The target was a TIGR02444 family protein from a Pseudomonadota bacterium, or possibly one domain of it. Its site was mostly helical, with aromatic and aliphatic side chains set among acidic and basic ones.

Target sequence: MNELPAHPFWGWSLEIYGRPGVEETLLDLQDRLGLDVNLLLFACWTGATGRGRLAGGEWTRLIDGTADWRANVVEPLRAIRRHLKDLGDKPGATALYETIKALELEAEHAAQLAIACMATDIGESDVAAAIQIADASANLEGCIAAAGLSLSDGDRALLISLARGCCGCPQA

Starting minibinder, 81 residues: MKSARELVREAAESGSASAAKRMLFREPERFEEAKRQILADGEEGKREMERLMDLFLEALKKEGYSEKALDATRYFAKTLV

Predicted complex (target, then binder):
């Protein structure tokens, strides 16, 4: 029986992605600014779980350590998937589209595991939602600054909205 | 005391998005145990697992999960066994 290691980041990411507005915001930032959705999710996860804030040098290390996989595995798979969708009713395109989509998802999962394994292990803690949101927002800004991007006021508002959407999951 | 597979079946059959989120995302060890128990039944277990996953994903769809989010959830929950 093949079992992949359980990692709380992956399960958290899948749940969060379904929350209102979260997927839309992540895709906007990816498509418009070239940001890595998995790093954005990690920035939020770190804040949401009470792990605090990563230093800018840590964000640089995570970006640099995942750049090749994103550029040479994830993005080419995404480009192929999008092209196959544009081909529409070409014979065999639908089946190949589904196969490539599955491979793209697998590549995204591997990217998340790599991020989690490279990051400094900071234990989770139970902190107030306001602290979670502040830390997630700071992590998002730190990640984006390490990527060499300047944010408009509108983009900063999007990050705060994203942090709020990702945080505040009460303990049962 | 209910078994892991009985708890997962009840959660799936409830149609509750909260139950689906709990089983798929928040209690993965219980879900993995239930998968092992169900899949031990061979082809009948595979059919049951597919049925339960369909029920979970239908509940999440009603909650507003996009088709992309549902595809990712099904693929990794199914292939992690």
């Amino acid at each position: 029986m093949n079992e992949l290691p359980a990692h709380p980041f992956w399960g958290w990411s899948l749940e969060i992605y379904g929350r209102p507005g979260v997927e839309e915001t992540l895709l906007d930032l990816q498509d418009r600014l070239g940001l890595d959705v998995n790093l954005l999710l990690f920035a939020c996860w770190t804040g949401a779980t009470g792990r605090g804030r990563l230093a800018g040098g840590e964000w640089t290390r995570l970006i640099d350590g995942t750049a090749d996989w994103r550029a040479n595995v994830v993005e080419p798979l995404r480009a192929i998937r999008r092209h196959l969708k544009d081909l529409g009713d070409k014979p065999g395109a639908t089946a190949l589209y589904e196969t490539i989509k599955a491979l793209e998802l697998e590549a995204e999962h591997a990217a998340q595991l790599a991020i989690a394994c490279m990051a400094t292990d900071i234990g989770e803690s139970d902190v107030a939602a306001a602290i979670q949101i502040a830390d997630a927002s700071a992590n998002l800004e730190g990640c984006i600054a390490a990527a060499g991007l300047s944010l408009s006021d509108g983009d900063r508002a999007l990050l705060i909205s994203l942090a709020r959407g990702c945080c505040g999951c009460p303990q049962a | 005391m209910k078994s892991a597979r009985e708890l997962v079946r009840e959660a799936a059959e409830s149609g509750s998005a909260s139950a689906a989120k709990r089983m798929l995302f928040r209690e993965p060890e219980r879900f993995e145990e239930a998968k092992r128990q169900i899949l031990a039944d061979g082809e009948e277990g595979k059919r049951e697992m597919e049925r339960l996953m369909d029920l979970f994903l239908e509940a999440l769809k009603k909650e507003g999960y996009s088709e992309k989010a549902l595809d990712a959830t099904r693929y990794f929950a199914k292939t992690l066994v």

All structures and binding outcomes here came from computation, not measurement.

At the start, the binder's helix 2 and the loop before helix 5 met the target around Leu14, Glu15 and Gly18, while helix 5 lay against target Trp10, Leu105 and His109. Each candidate was made from the running best, initially this design.

## Candidate 1: V81N

With V81N, the binder was predicted to bind about as readily as before. Its terminal Val81 had no steady target contact, and asparagine only grazed target Glu3. The mutation was not kept.

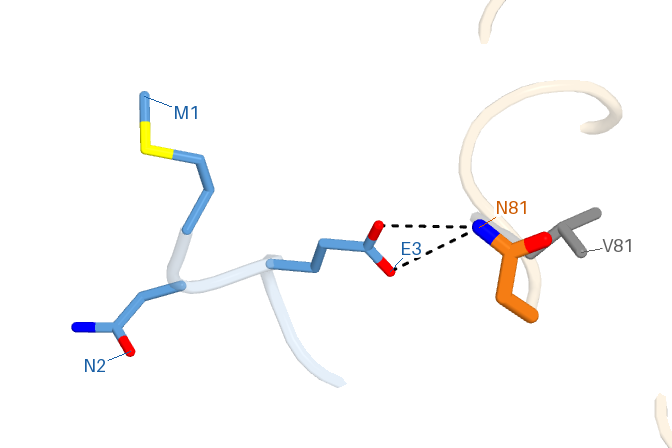
V81N near target Met1, Asn2 and Glu3, with the old side chain gray, the new one orange and target residues blue. In every panel, a dashed line is a polar contact in that particular model; the description keeps to bonds found in a majority of the models.

## Candidate 2: F25L, Y65F, F76K

Against the running best, F25L, Y65F and F76K lowered predicted affinity. Binder Phe25 had rested on target Gly11, Leu14 and Glu15, binder Tyr65 had hydrogen-bonded to that glutamate's backbone, and binder Phe76 had covered target Trp10, Leu105 and His109. Losing aromatic packing may have hurt, but the variant could not be placed reliably.

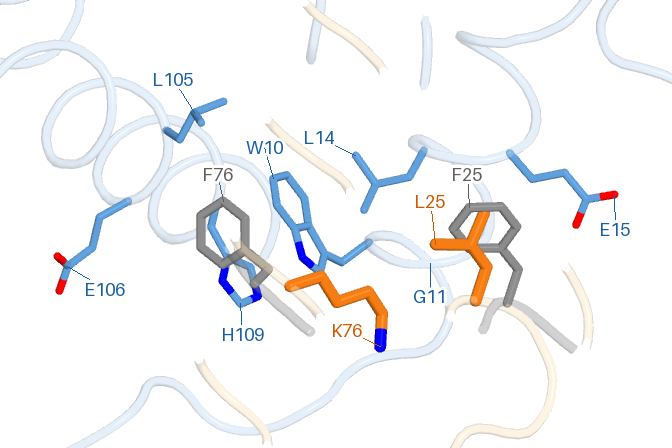
F76K and F25L among target Trp10, Leu14, Glu15, Leu105 and His109.

## Candidate 3: K68L, A69R

For the K68L and A69R variant, the modelled interface bound far worse. Both original residues, in binder helix 5, had lightly touched target Tyr17. No dependable pose emerged, so lost charge at position 68 and crowding at 69 remained only possible causes.

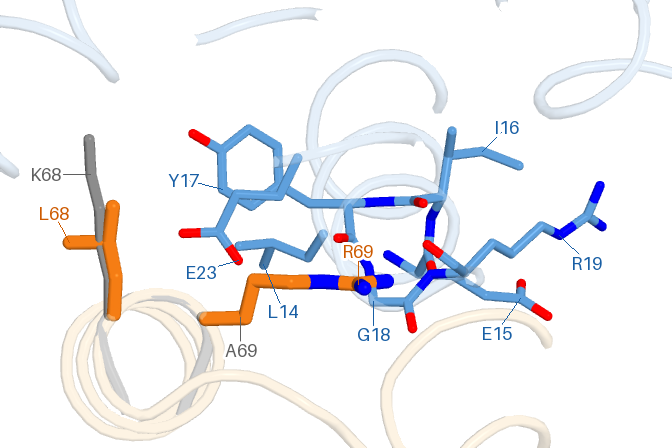
K68L and A69R, laid onto the earlier design's pose, near target Tyr17, Gly18 and Glu23.

## Candidate 4: E32R, F76R

E32R and F76R rendered the binder stickier toward the target in the prediction. Where binder Phe76 had contacted target Trp10, Leu105 and His109, arginine lay along Trp10, Gly11 and Leu14, a plausible fit for a long side chain whose flat tip can rest against rings. Binder Arg32, in helix 3, newly brushed target Ala6. Neither mutation was tested alone, and both were carried forward.

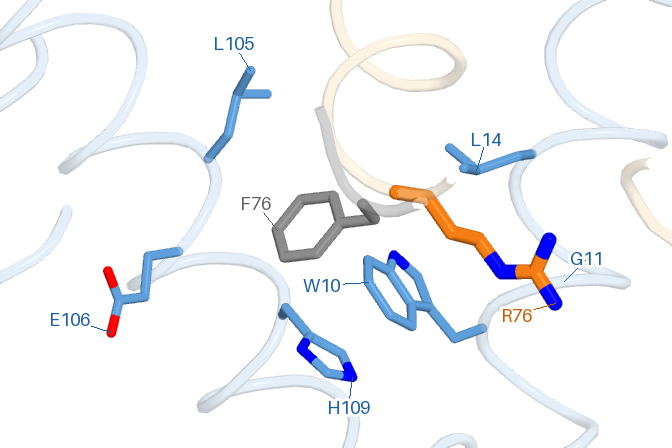
F76R beside target Trp10, Gly11, Leu14, Leu105 and His109.

## Candidate 5: Y65F, K68R

Carrying Y65F and K68R, the binder was improved in predicted binding. Without the hydroxyl, its loop residue 65 lost the hydrogen bond to the target's Glu15 backbone but stayed against target Gly18. Binder Arg68 gave up lysine's hydrogen bond to target Tyr17, still leaned on that ring, and formed a salt bridge with target Glu23. The charge pair may have outweighed these losses and the nearness of target Arg81. Both mutations were kept.

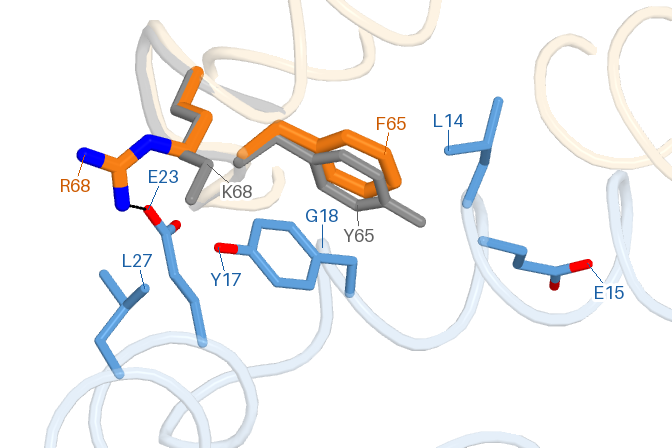
K68R and Y65F with target Glu15, Tyr17, Gly18 and Glu23.

## Candidate 6: A72K

The A72K variant was expected to bind more tightly than the running best. Binder Ala72, in helix 5, had scarcely reached target Leu14 and Leu105. Lysine lay across target Leu14 and Tyr17 and paired with Glu108, apparently matching a hydrocarbon stem to the nonpolar surface and a charged tip to the acid beside it. Binder Arg68 also gained a salt bridge to target Glu104, and binder Ala69 settled onto target Tyr17. This became the running best.

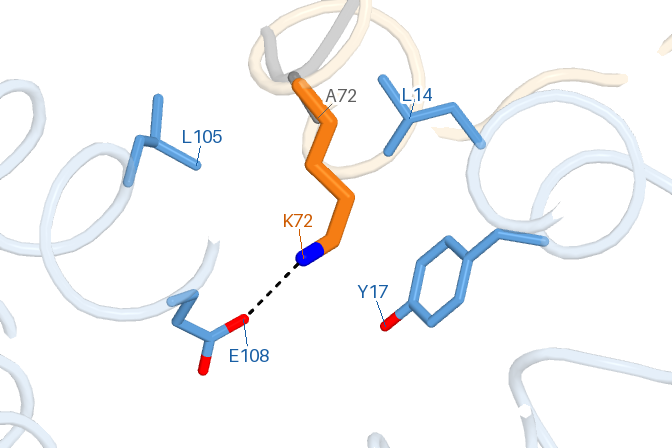
A72K among target Leu14, Tyr17, Leu105 and Glu108.

## Candidate 7: R26I, R76A

With R26I and R76A, the binder was predicted to bind far less readily. In helix 2, Ile26 traded a salt bridge with target Glu15 for contact with target Pro170. Binder Ala76 still met target Trp10 and Leu14 but no longer Gly11, and packing by binder Ala69, Lys72 and Thr79 diminished. New contacts from binder Arg68 and Tyr75 evidently did not compensate.

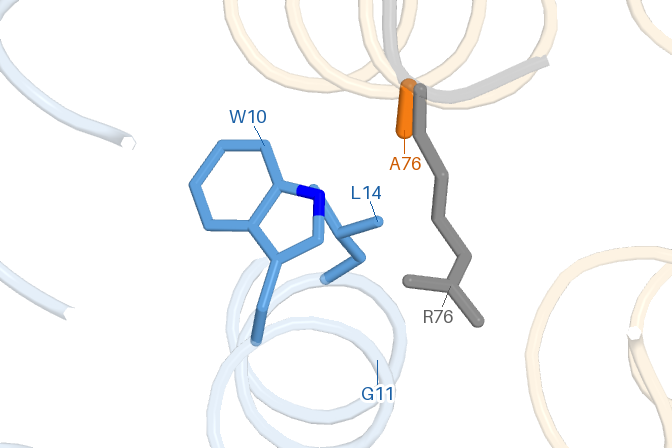
R76A beside target Trp10, Gly11 and Leu14.

## Candidate 8: R22D, R68E

Relative to the running best, R22D and R68E sharply lowered computed affinity. Binder position 22 had no steady target contact either way, making position 68 the likelier cause. Glutamate there rested on target Tyr17, but forfeited the salt bridge to target Glu104 and brought a negative charge close to target Glu23.

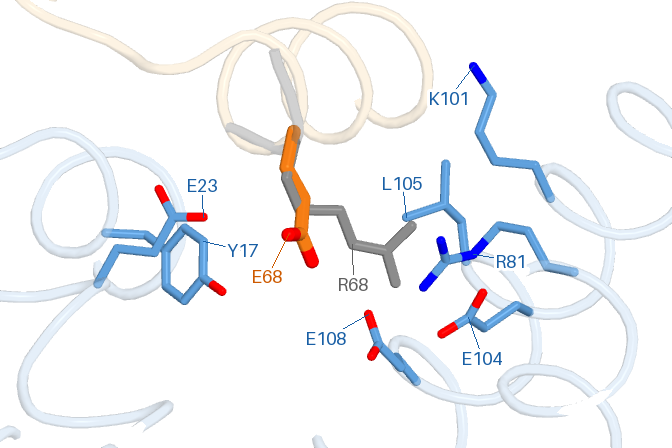
R68E near target Tyr17, Glu23, Arg81 and Glu104.

## Candidate 9: K21P, G64E, R68S

For the K21P, G64E and R68S variant, predicted binding was far worse. Binder Lys21 had lain against target Glu15, binder Gly64 had skimmed target Gly18, and binder Arg68 had paired with target Glu104. Proline may have disturbed helix 2, and serine could not replace the salt bridge, but no trustworthy pose was available to check either idea.

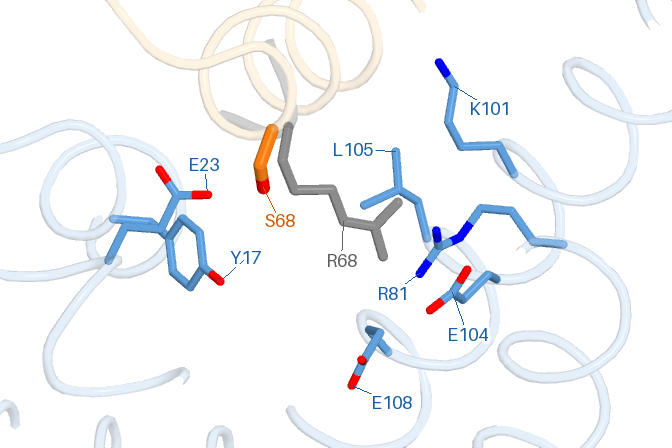
R68S near target Tyr17, Glu104 and Glu108.

## Candidate 10: R26Q, A69M

R26Q and A69M left the modelled binder much less sticky toward the target. Glutamine removed the charge that had paired with target Glu15, while methionine added bulk where binder Ala69 had sat against target Tyr17. Either could have been responsible, and the variant's placement was uncertain.

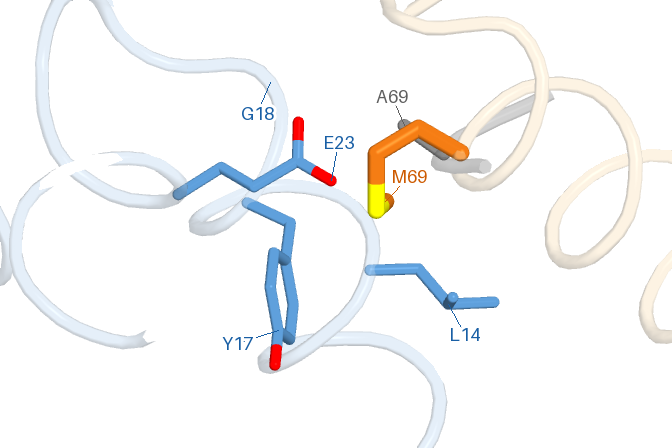
A69M beside target Leu14, Tyr17, Gly18 and Glu23.

## Candidate 11: E27N, T79R

Carrying E27N and T79R, the binder was impaired in predicted binding. Its loop position 27 made no lasting target contact before or after. In helix 5, Arg79 gained a salt bridge to target Glu106 but gave up threonine's packing against target Trp10, which suggested that a new charge pair need not repay the contact it displaces.

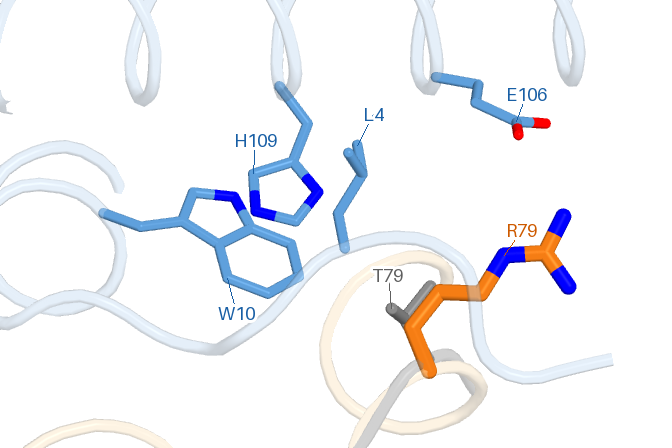
T79R among target Leu4, Trp10, Glu106 and His109.

## Candidate 12: R22E

The R22E variant was expected to bind about as tightly as the running best. Neither side chain engaged the target steadily, although binder Arg68 gained contact with target Tyr17. The mutation was not kept, but tolerance of an acid here strengthened the case against R68E in candidate 8.

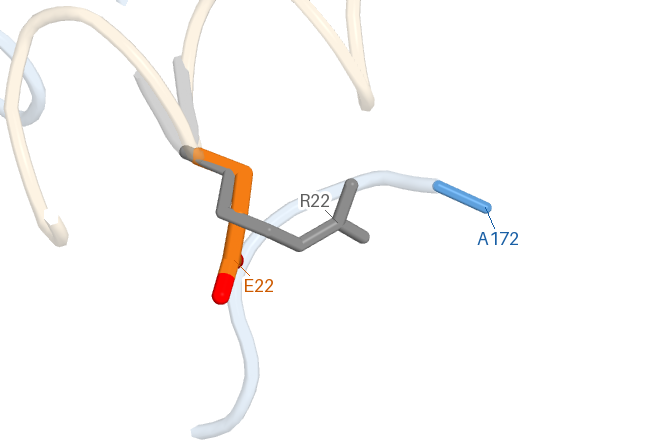
R22E with target Ala172.

## Candidate 13: A69H, K72G, L80R

With A69H, K72G and L80R, the binder was predicted to bind much less readily. Glycine removed the side chain that had spanned target Leu14, Tyr17 and Glu108, and histidine enlarged a residue already against that tyrosine. Binder Leu80 had only brushed target Ala6 and Trp10. Without a reliable pose, the new contacts were unknown.

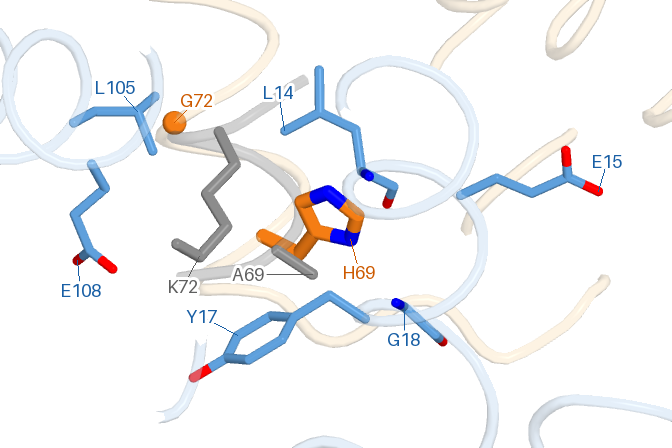
A69H and K72G near target Leu14, Tyr17 and Glu108.

## Candidate 14: T73M, T79V, L80F

Against the running best, T73M, T79V and L80F greatly lowered predicted affinity. Binder Thr79 had rested on target Trp10, whereas binder Thr73 and Leu80 had made only glancing contacts. All the replacements were hydrophobic, yet the complex could not be modelled with confidence, and the old contacts did not explain so large a loss.

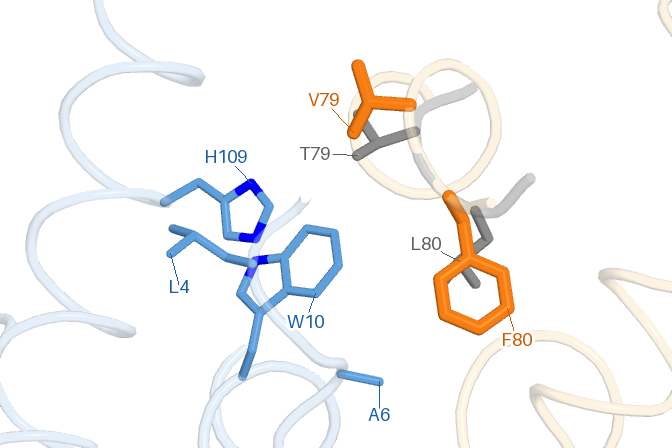
T79V and L80F near target Leu4, Ala6, Trp10 and His109.

## Candidate 15: F65Q, R68W

For the F65Q and R68W variant, the computed interface bound far worse. Binder Gln65 stayed against target Gly18. Binder Trp68 spread over target Tyr17, Arg81, Lys101, Glu104 and Leu105 but could form no salt bridge, and binder Lys21 and Thr79 lost their packing. A broad ring seemed a poor substitute for charge in this largely polar patch, though it was not tested alone.

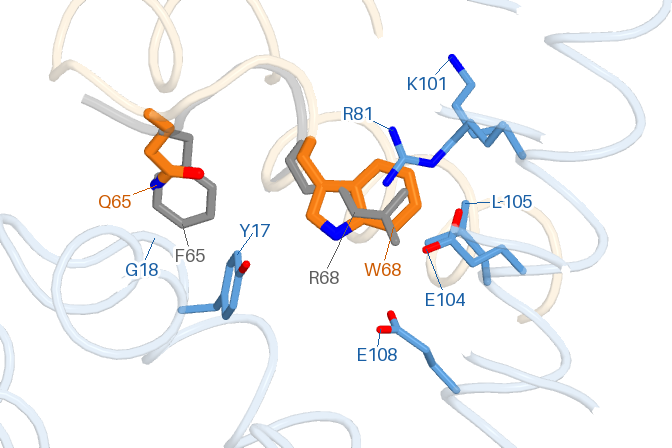
R68W and F65Q with target Tyr17, Gly18, Arg81, Lys101 and Glu104.

## Candidate 16: E63D, T79S, V81N

E63D, T79S and V81N made the binder stickier toward the target in the model. Binder Asn81 hydrogen-bonded to target Glu3, the smaller Ser79 only grazed target Glu3 and Trp10, and binder position 63 remained without steady contact. Binder Tyr75 gained a hydrogen bond to target His109, while binder Arg76 left target Gly11. Since V81N alone had made no clear difference earlier, any benefit from it probably depended on the other changes. All three were carried forward.

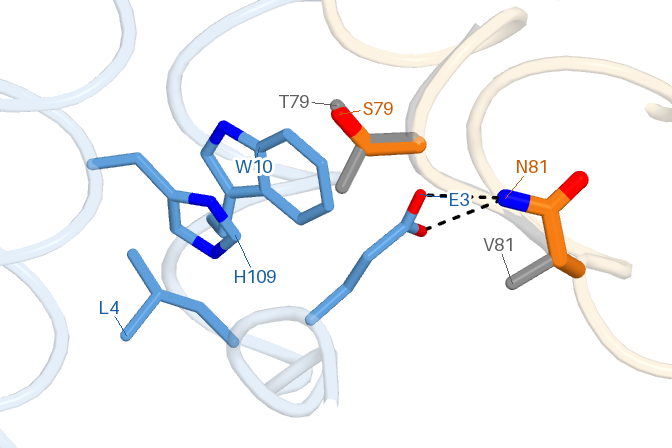
T79S and V81N near target Glu3, Leu4, Trp10 and His109.

## Candidate 17: F25V, Y75W

Carrying F25V and Y75W, the binder was severely impaired in predicted binding. Its Val25 touched target Gly11 and Leu14 but lost Glu15. Binder Trp75 kept tyrosine's packing partners, but hydrogen-bonded to the backbone of target Ala102 instead of to His109. Binder Arg68 lost its bridge to target Glu104 and neared target Arg82, suggesting that the size changes had shifted the wider interface.

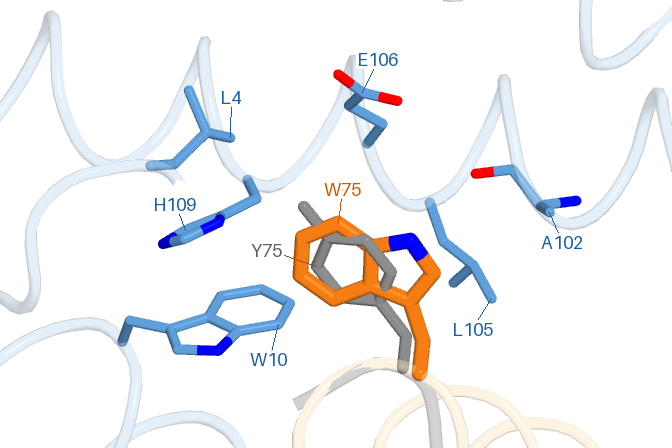
Y75W among target Trp10, Ala102, Leu105, Glu106 and His109.

## Candidate 18: A69F, L80K

The A69F and L80K variant was expected to bind far more weakly than the running best. Binder Ala69 had fitted against target Tyr17, while binder Leu80 lay at the fringe of the interface. No credible pose was found, as with every other enlargement of position 69. That pattern suggested crowding, although each case included other mutations.

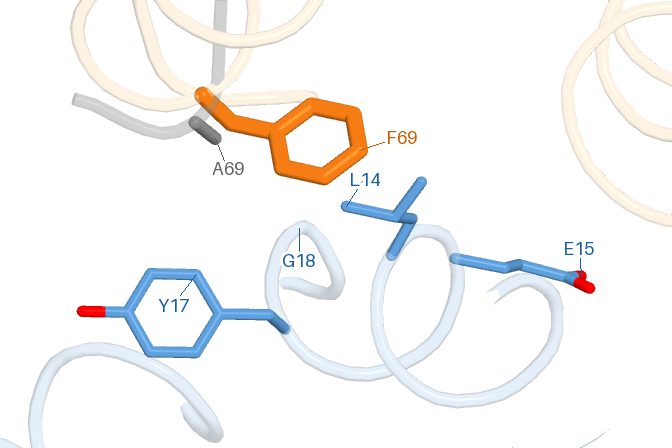
A69F beside target Leu14, Glu15, Tyr17 and Gly18.

## The design and the site

Candidate 16 was the overall best, with a confidently modelled interface and far better predicted binding than the start. It carried E32R, E63D, Y65F, K68R, A72K, F76R, T79S and V81N.

Final sequence: MKSARELVREAAESGSASAAKRMLFREPERFREAKRQILADGEEGKREMERLMDLFLEALKKDGFSERALDKTRYRAKSLN

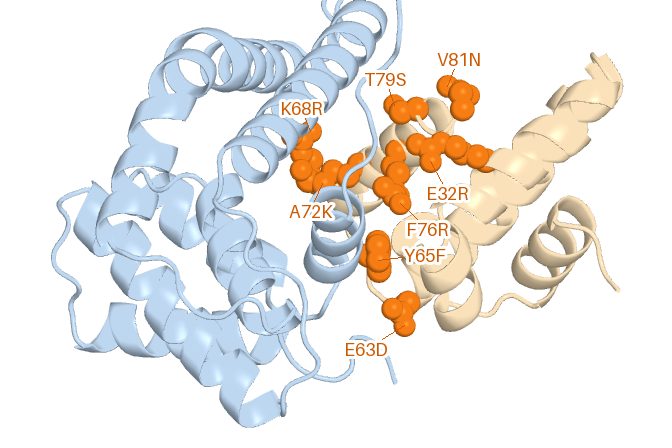
The final complex, with the target pale blue, the binder pale orange and side chains that differ from the start as orange spheres.

The predictions favored a helix 5 bearing long, basic side chains that could also pack. Binder Arg68 lay on target Tyr17 and paired with Glu104 and Glu108, despite nearby target arginines. Binder Lys72, the only gain isolated by a single mutation, joined target Leu14, Tyr17 and Glu108, and binder Arg76 covered target Trp10 and Leu14. Between them, the preferred design kept a small Ala69 against target Tyr17, an acidic Asp71 opposite target Lys101, and an aromatic Tyr75 hydrogen-bonded to target His109.

Around that helix, binder Lys21, Phe25 and Arg26 gathered at target Glu15, binder Phe65 covered target Gly18, and the binder's polar Ser66 and Asn81 hydrogen-bonded to target Glu23 and Glu3, respectively. Mostly on the evidence of combined mutations, the predictions disfavored binders with bulk at position 69, a neutral or acidic residue at 68, a smaller side chain at 25, tryptophan at 75, arginine at 79, replacement of Leu80, or loss of the long basic side chains at 26, 72 and 76.